Nanobody design against Veillonella TdcF

Target, the reactive intermediate deaminase TdcF from Veillonella (possibly a single domain of it): MNLKKSVIPHYSSFLRVKGGETIYISGQLPIDTETKKPVSKETKDQVRLALKKMEDIIKTQGGDRYHIVKTVAYTDDISNWEDINEVYNEFFGEHKPTRTIVAVKEIHFGVKVEIEGIAVI

Starting binder, a 119-residue nanobody (VHH): QVQLVESGGGLVQPGGSLRLSCAASGSISRIPVMGWYRQAPGEQRESVASMSRDGSTDYADSVKGRFTISRDNAKNTVALQMNSLKPEDTAVYYCHAVSQEKGEITFYWGQGTQVTVSS

Co-folded model of the target and the binder:
């Protein structure tokens, strides 16, 4: 193992969820609501906002980030994988939703990432 | 079976303090996150504060600087010190725990304890 910046994937292979209400969350785009432009050119900043927006939605429903059980991250370049993973570790800590990260041809507004998810409360 | 038991609620004047406590009873081997939610009459339940096993915390904006969450990982207990209480803090406060083991996630909720801030 490389002793420097070792990248450990931040996800669970599966999660069995007992009970609760299922909340399906549309893809969150890291755009500034007023300007309709990307919040930053930096991948990590975009991931932080996308995840924050997802949590903000869940908070209107009486939950928080720890109720997110699945996410799918769409990215414009798979080379963003490590930055996305790092922000997941920062954002979720010990909580590990199931996850897919996949590259797509392009994302609306030219952003680097869009994240959809499922929460259970 | 696992139960979360809250204590420490009550009636207090604006500007006062209360300390809520919550203990998890039963067999829970791993609790990544414990925290507090609240629900005022006619409103949806909202997150107040949460704490991961590693000590990371998250607070609602409305309580930052006034509330402090603490956790004893060995005893699976969590406490919420509530200072500078306002009438807007009036709600039923629920202890919450997220248990995750062997690919199973379970959400536990306490029965709630009433906090009333009124002159």
């Amino acid at each position: 193992m490389n002793l420097k910046k070792s990248v450990i994937p931040h996800y669970s292979s599966f999660l069995r969820v007992k009970g609760g209400e299922t909340i399906y969350i549309s893809g969150q785009l890291p755009i500034d609501t007023e300007t309709k432009k990307p919040v930053s050119k930096e991948t990590k900043d975009q991931v932080r906002l996308a995840l924050k927006k997802m949590e903000d939605i869940i908070k209107t429903q009486g939950g928080d980030r720890y109720h997110i059980v699945k996410t799918v991250a769409y990215t414009d370049d798979i080379s963003n994988w490590e930055d996305i993973n790092e922000v997941y570790n920062e954002f979720f800590g010990e909580h590990k939703p199931t996850r897919t990260i996949v590259a797509v041809k392009e994302i609306h507004f030219g952003v680097k990432v869009e994240i959809e998810g499922i929460a259970v409360i | 079976q696992v139960q979360l038991v809250e204590s420490g609620g009550g009636l207090v004047q604006p500007g006062g303090s209360l300390r809520l406590s919550c203990a998890a009873s039963g067999s829970i081997s791993r609790i990544p996150v414990m925290g507090w939610y609240r629900q005022a009459p006619g409103e949806q339940r909202e997150s107040v504060a949460s704490m991961s096993r590693d000590g990371s915390t998250d607070y609602a904006d409305s309580v930052k600087g006034r509330f402090t969450i603490s956790r004893d990982n060995a005893k699976n207990t969590v406490a919420l010190q509530m200072n500078s209480l306002k009438p807007e803090d009036t709600a039923v406060y629920y202890c919450h725990a997220v248990s995750q083991e062997k690919g199973e996630i379970t959400f536990y909720w306490g029965q709630g304890t009433q906090v009333t801030v009124s002159s």

The site of interest on the target combined a loop and its surroundings (S12 and F14–K18), a largely helical stretch (E55 and K59–H67), another helix and loop (E90 and E94–K96), and the strand residues V69, V120 and I121. Positions are numbered sequentially along each chain, not by an antibody scheme. All structures were modelled, and the effect of each edit was deduced from how the predicted interface fared, not from measurement. Each round edited the incumbent, the best design up to that point. The first incumbent was the starting nanobody, which could not be placed on the target with confidence.

Round 1. K102D and F107Y, both in CDR3, together left the prediction about level. In the edited model the binder's D102 grazed target F14, and its Y107 lay against target V17, H67 and V120. The starting design offered no reliable contacts for comparison, and the new ones brought no clear advantage. Neither edit was kept.

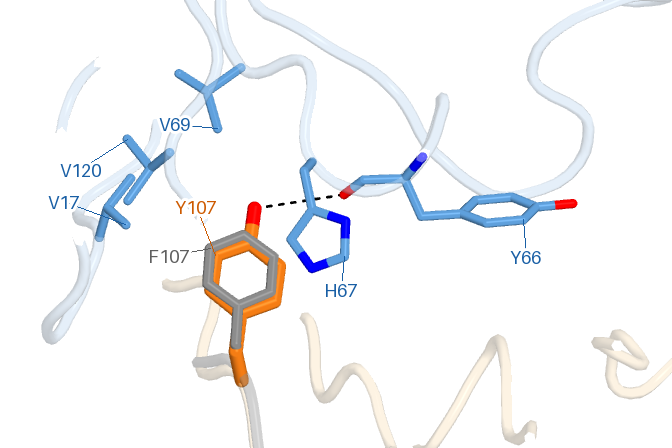
Binder edit F107Y near target V17, Y66, H67, V69 and V120, with the old side chain in gray, the new one in orange and target residues in blue. Throughout, dashed lines are the polar contacts of just the one model drawn; a bond that most other predictions lack is treated as absent in the text.

Round 2. D58E in CDR2 made no appreciable difference to the calculation. It lengthened an acidic side chain by one carbon, but the binder's placement was as uncertain afterwards as before, so there were no contacts to interpret. The starting design remained the incumbent.

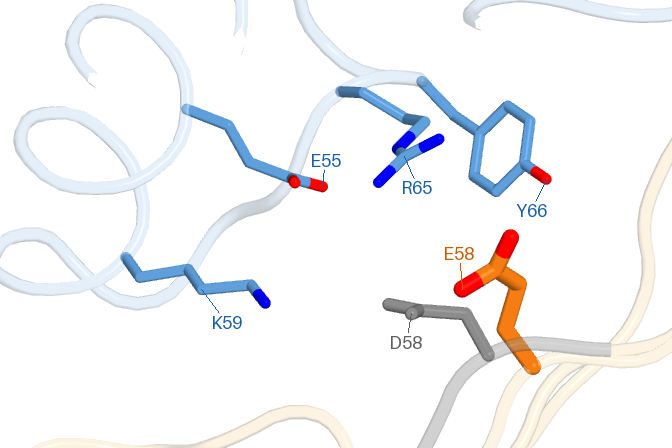
Binder edit D58E with target E55, K59, R65 and Y66.

Round 3. S56K in CDR2 and K102D in CDR3 came out ahead in the prediction. Where there had been no dependable binding mode, the binder's K56 now just reached target E90, and D102 again brushed target F14. A lysine near a glutamate is electrostatically reasonable, but such faint contacts explain little, and the two edits were not separated. Both were carried forward.

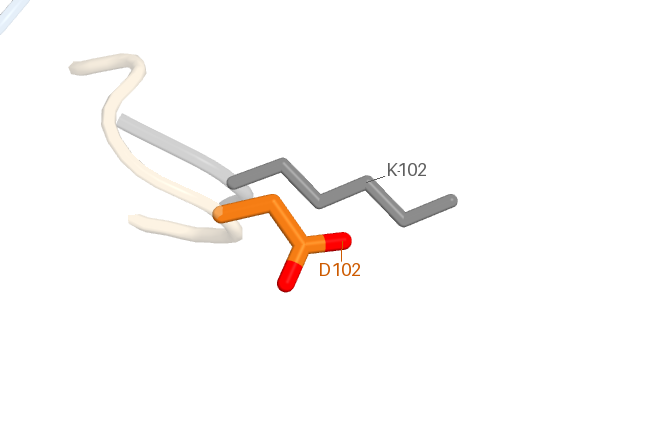
Binder edit K102D, with no target residue close enough to be drawn.

Round 4. S50L in CDR2 and G103Y in CDR3 were predicted to be tolerated, without a gain. The binder's S50 had only skimmed target D64 and Y66, whereas leucine rested on both. Y103 retained the glycine's main-chain hydrogen bond with target R16 and added contact with target F14. Elsewhere, binder P32 settled against target E94, and K56 hydrogen-bonded to the backbone of target E90. There was evidently room for larger side chains, but filling it did not help, and the incumbent stayed.

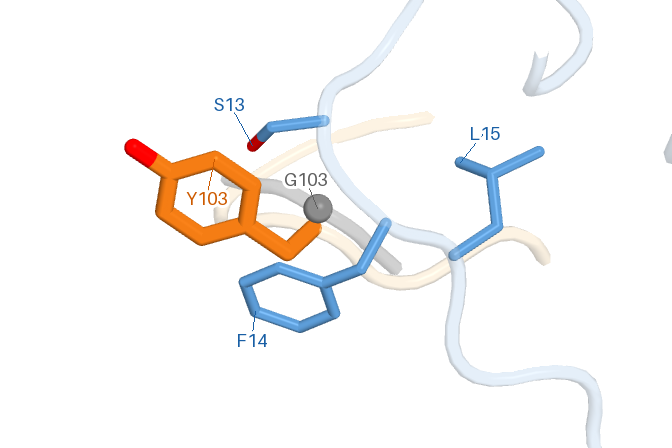
Binder edit G103Y with target S13, F14 and L15.

Round 5. S99L and F107Y, both in CDR3, were favored by the calculation. Position 99 made no persistent contact as either residue. The binder's F107 had lain against target V17, H67 and V120; tyrosine kept H67 and V120 and added a hydrogen bond to the backbone of target Y66. Binder K56 also bonded to the E90 backbone and D58 formed a salt bridge with target R65, while I105 lost touch with target V69. The new hydroxyl plausibly helped anchor the ring, but F107Y was not isolated here and had brought no gain alongside K102D in round 1. Both edits entered the incumbent.

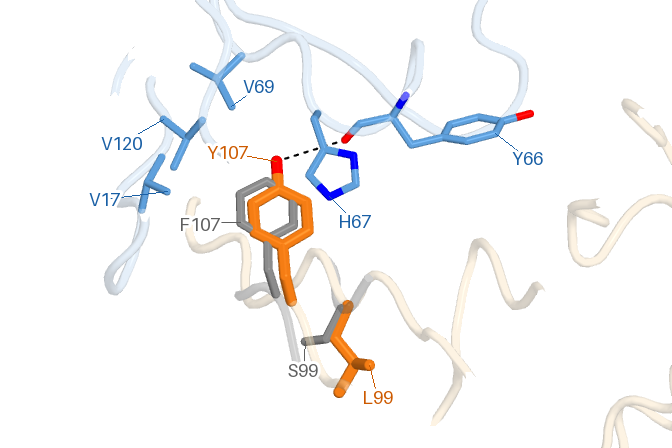
Binder edits F107Y and S99L with target V17, Y66, H67, V69 and V120.

Round 6. D54S in CDR2 had an essentially neutral predicted effect. Aspartate and serine each made only glancing contact with target E94, so removing the negative charge probably relieved little repulsion. The binder's framework residue S47 gained a hydrogen bond to target D64, and Y107 drew away from target V120. The edit was dropped.

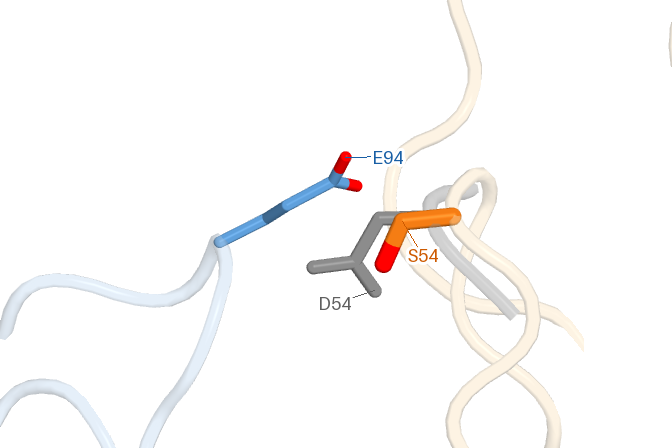
Binder edit D54S with target E94.

Round 7. K56S and D58N, both in CDR2, came out behind in the prediction. The binder's K56 had hydrogen-bonded to the backbone of target N89 and E90, and the short serine held no lasting contact. D58 had formed salt bridges with target K59 and R65, despite lying close to the like-charged E55; asparagine replaced these with hydrogen bonds to R65 and Y66. Binder S47 gained contact and a hydrogen bond with target D64, and Y107 left V120. The lost lysine reach, the lost ion pairs or both could account for the decline. The incumbent kept K56 and D58.

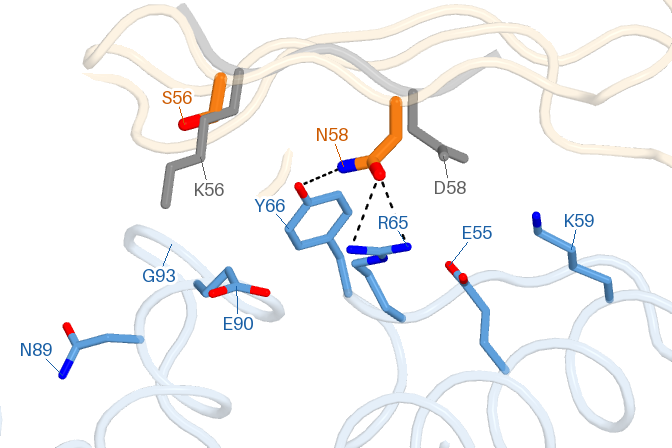
Binder edits D58N and K56S with target E55, K59, R65, Y66, N89, E90 and G93.

Round 8. E104W and I105D in CDR3 were predicted to be severely damaging. The binder's E104 had rested along target R16 and K18, forming a salt bridge with K18. I105 had paired its backbone with that of R16 and set its side chain against target V17. After the edits, the binder could no longer be positioned reliably. Removing an acid from a basic patch and putting one beside a hydrophobic residue were both likely liabilities, though their shares could not be told apart. Neither was retained.

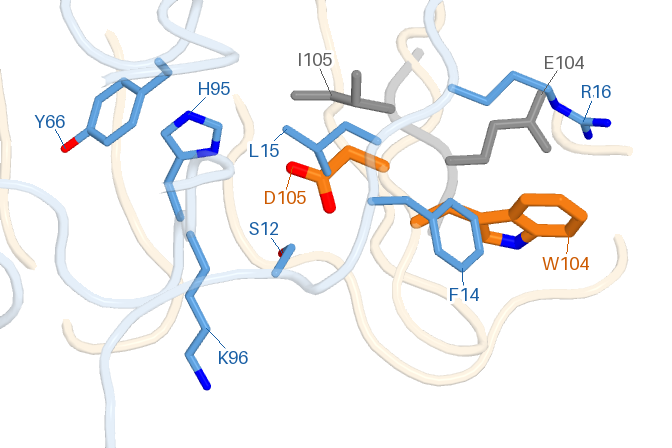
Binder edits I105D and E104W with target S12, F14, L15, R16, Y66, H95 and K96.

Round 9. G103S and I105V in CDR3 gave a predicted loss. The binder's S103 preserved the main-chain bond with target R16, and it also touched target F14 and hydrogen-bonded to its backbone. V105 kept the R16 pairing and added one with target K18, but its side chain lay against L15 instead of V17. The smaller valine may have filled the hydrophobic patch less well, although the serine could also have contributed. Despite the extra hydrogen bonds, the incumbent stood.

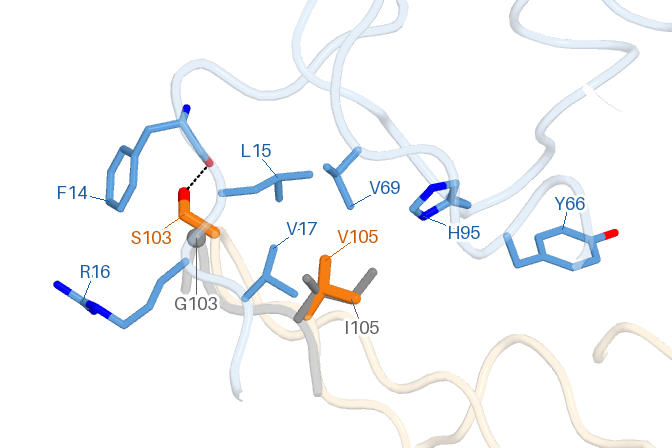
Binder edits I105V and G103S with target F14, L15, R16, V17, Y66, V69 and H95.

Round 10. R30G in CDR1 was predicted to be advantageous. The binder's arginine had made only marginal contact with target E94, and glycine made none that persisted, so the contacts do not explain the gain. A change in the loop's flexibility or shape is one untested possibility. G30 became part of the incumbent.

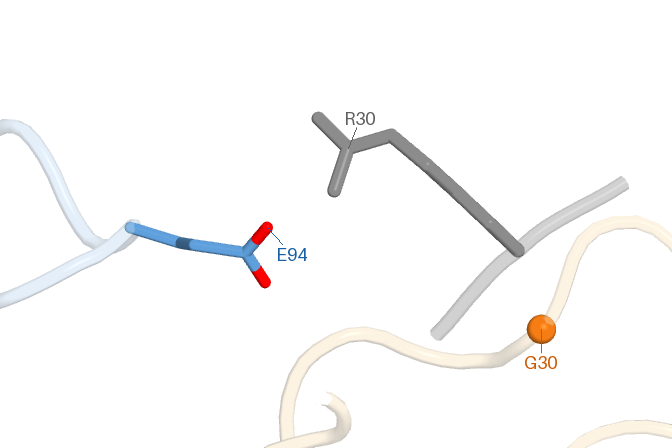
Binder edit R30G with target E94.

Round 11. For R53E in CDR2, the predicted effect was strongly negative. The binder's R53 had lain against target E94 and formed a salt bridge with it, whereas glutamate put a second negative charge beside E94. The framework residue Q44 also lost its hydrogen bond to the backbone of target T60. Turning an attraction into a repulsion was the likely cause, and R53 was kept.

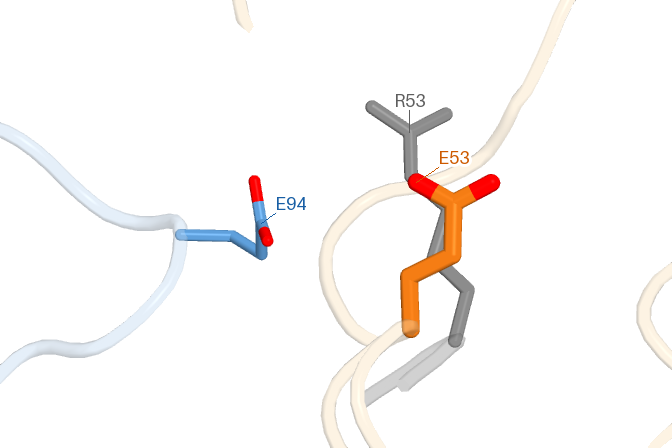
Binder edit R53E with target E94.

Round 12. D54S, now applied to the incumbent carrying G30, was tolerated in the prediction, with no real change. The binder's aspartate had no stable contact in this background, serine only grazed target E94, and binder Q44 slipped off target Q61. As in round 6, position 54 seemed peripheral, and the edit was not adopted.

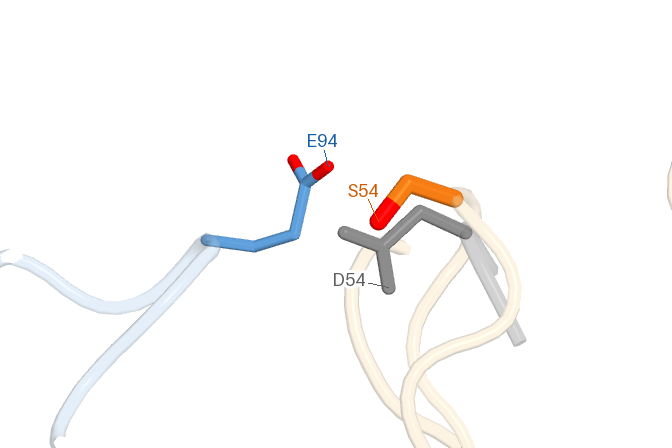
Binder edit D54S with target E94.

Round 13. R53Y in CDR2 fell far behind in the prediction. Tyrosine scarcely reached target E94, giving up both the arginine's close contact and its salt bridge. The neighboring binder residue D54 now pressed against E94, bringing like charges together. Since an acidic and a neutral aromatic replacement had both fared badly, the positive charge at position 53 probably mattered, and bulk was no substitute. The incumbent was unchanged.

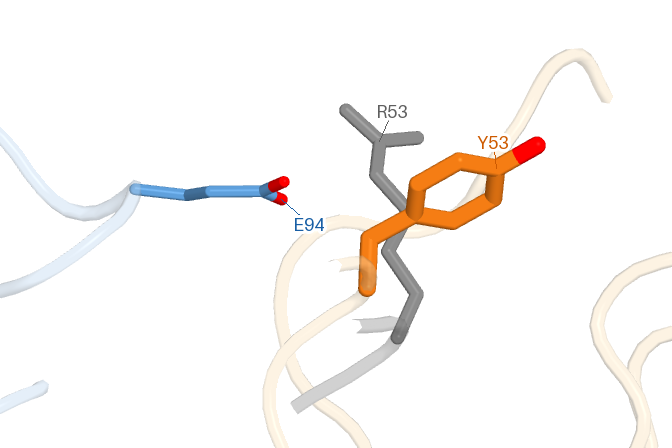
Binder edit R53Y with target E94.

Round 14. I105S in CDR3 produced a large predicted loss. The binder's isoleucine had combined a main-chain bond to target R16 with side-chain contact on V17; with serine, the complex had no trustworthy arrangement at all. Serine has the same backbone groups, so the nonpolar side chain was probably what held this segment in place. That reading fits the earlier variants, in which the pose survived with valine but not with aspartate, though each came with a second edit. I105 stayed.

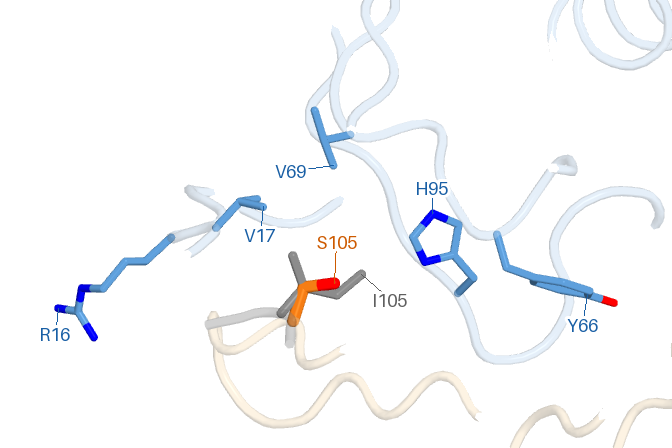
Binder edit I105S with target R16, V17, Y66, V69 and H95.

Round 15. P32I and V33A in CDR1 were strongly favored by the calculation. The binder's P32 had hardly touched target E94, but isoleucine nestled against Y66, E94 and H95. Alanine at 33 maintained the valine's contact with Y66. Elsewhere in the binder, V98 met target Y66, I105 met L15, and framework R45 paired its backbone with that of G62, while Q44 lost its contacts with T60 and Q61. A larger hydrophobic group beside a smaller one may have let the binder seat more closely around Y66, but neither edit was tested alone. Both were carried forward.

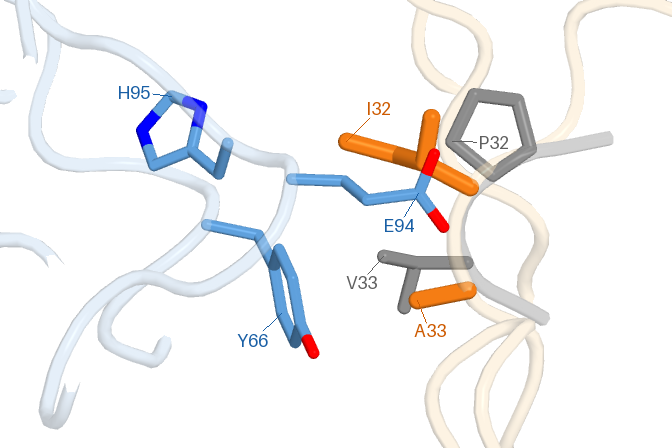
Binder edits P32I and V33A with target Y66, E94 and H95.

Round 16. S52G in CDR2 and Y107H in CDR3 finished about even with the incumbent in the prediction. Position 52 only skirted target Y66 as either residue. Histidine reproduced the tyrosine's hydrogen bond to the Y66 backbone and its contacts with Y66 and H67, suggesting that either polar ring could serve. In the framework, binder Y37 gained contact with target D64, and Q44 with Q61 and G62. The binder meanwhile lost I32's contact with Y66, R45's backbone pairing with G62 and Q100's hydrogen bond to the K96 backbone. The edits were not kept.

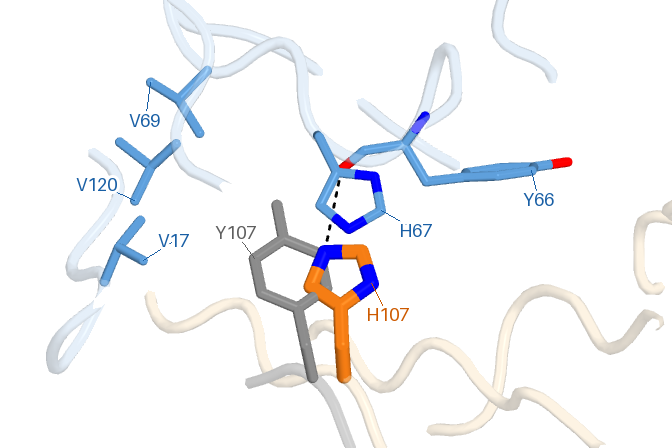
Binder edit Y107H with target V17, Y66, H67, V69 and V120.

Round 17. S50R in CDR2 and G103L in CDR3 were disfavored by the calculation. Unlike the lightly touching serine, the binder's R50 formed salt bridges with target E55 and D64 and lay against D64, R65 and Y66, which also put it near the positive charge of R65. L103 kept the main-chain bond with target R16 and added contact with F14. Binder R45 no longer rested on target G62, and Q100 lost its contact with L15 and its hydrogen bond to H95. Larger residues had been tolerated at both positions in round 4, so the arginine's charge or length may have disturbed the fit, but the pair was not separated. The incumbent was retained.

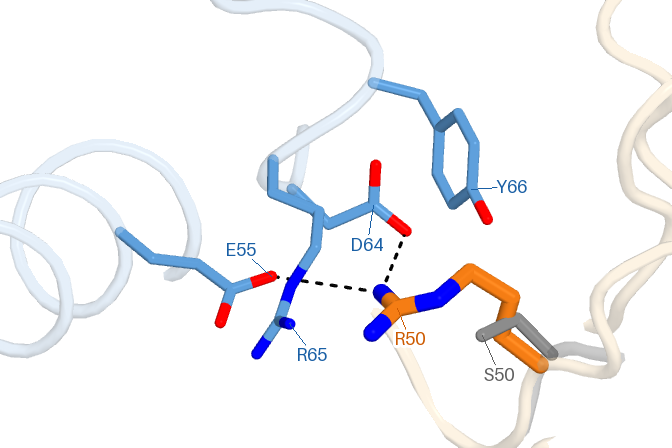
Binder edit S50R with target E55, D64, R65 and Y66.

The best design overall was the one from round 15, carrying R30G, P32I, V33A, S56K, S99L, K102D and F107Y. It came out far ahead of the start in the prediction and had a confidently modelled interface.

Final sequence: QVQLVESGGGLVQPGGSLRLSCAASGSISGIIAMGWYRQAPGEQRESVASMSRDGKTDYADSVKGRFTISRDNAKNTVALQMNSLKPEDTAVYYCHAVLQEDGEITYYWGQGTQVTVSS

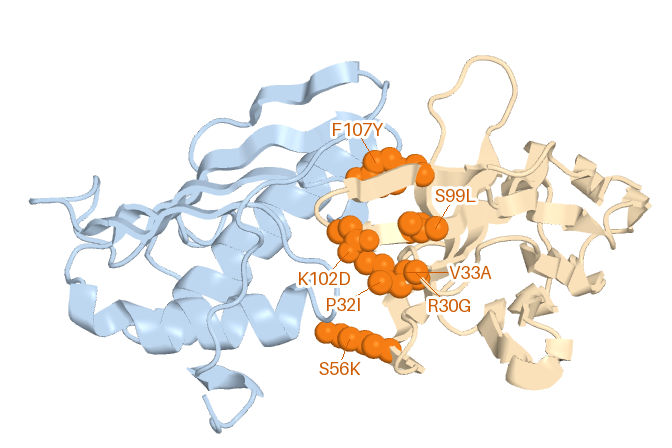
The whole final complex, with the target in pale blue, the binder in pale orange and the side chains that differ from the start as orange spheres.

Against this target, the predictions favor a CDR3 that pairs its backbone with target R16 through binder positions 103 and 105. They favor isoleucine at 105 to cover target L15 and V17, and probably an acid at 104 to meet K18. The other clear preference is for arginine at binder position 53, opposite target E94. Around target Y66, the favored arrangement is a nonpolar group of binder residues, I32, A33 and V98, together with a hydrogen-bonding ring at 107, either tyrosine or histidine, that also rests on H67.

Polar contacts complete the modelled interface. The binder's K56 reaches the backbone of target E90 and its D58 pairs with K59, a combination the calculation preferred to neutral replacements. Binder Y37, R45, H96 and Q100 hydrogen-bond to target D64, G62, H67 and H95 respectively, though these positions were never edited. The predictions argue against small polar or acidic residues at 105 and against giving up the positive charge at 53. They offer no support for adding bulk at 50 and 103, where extra contacts, and even new salt bridges, brought no predicted gain.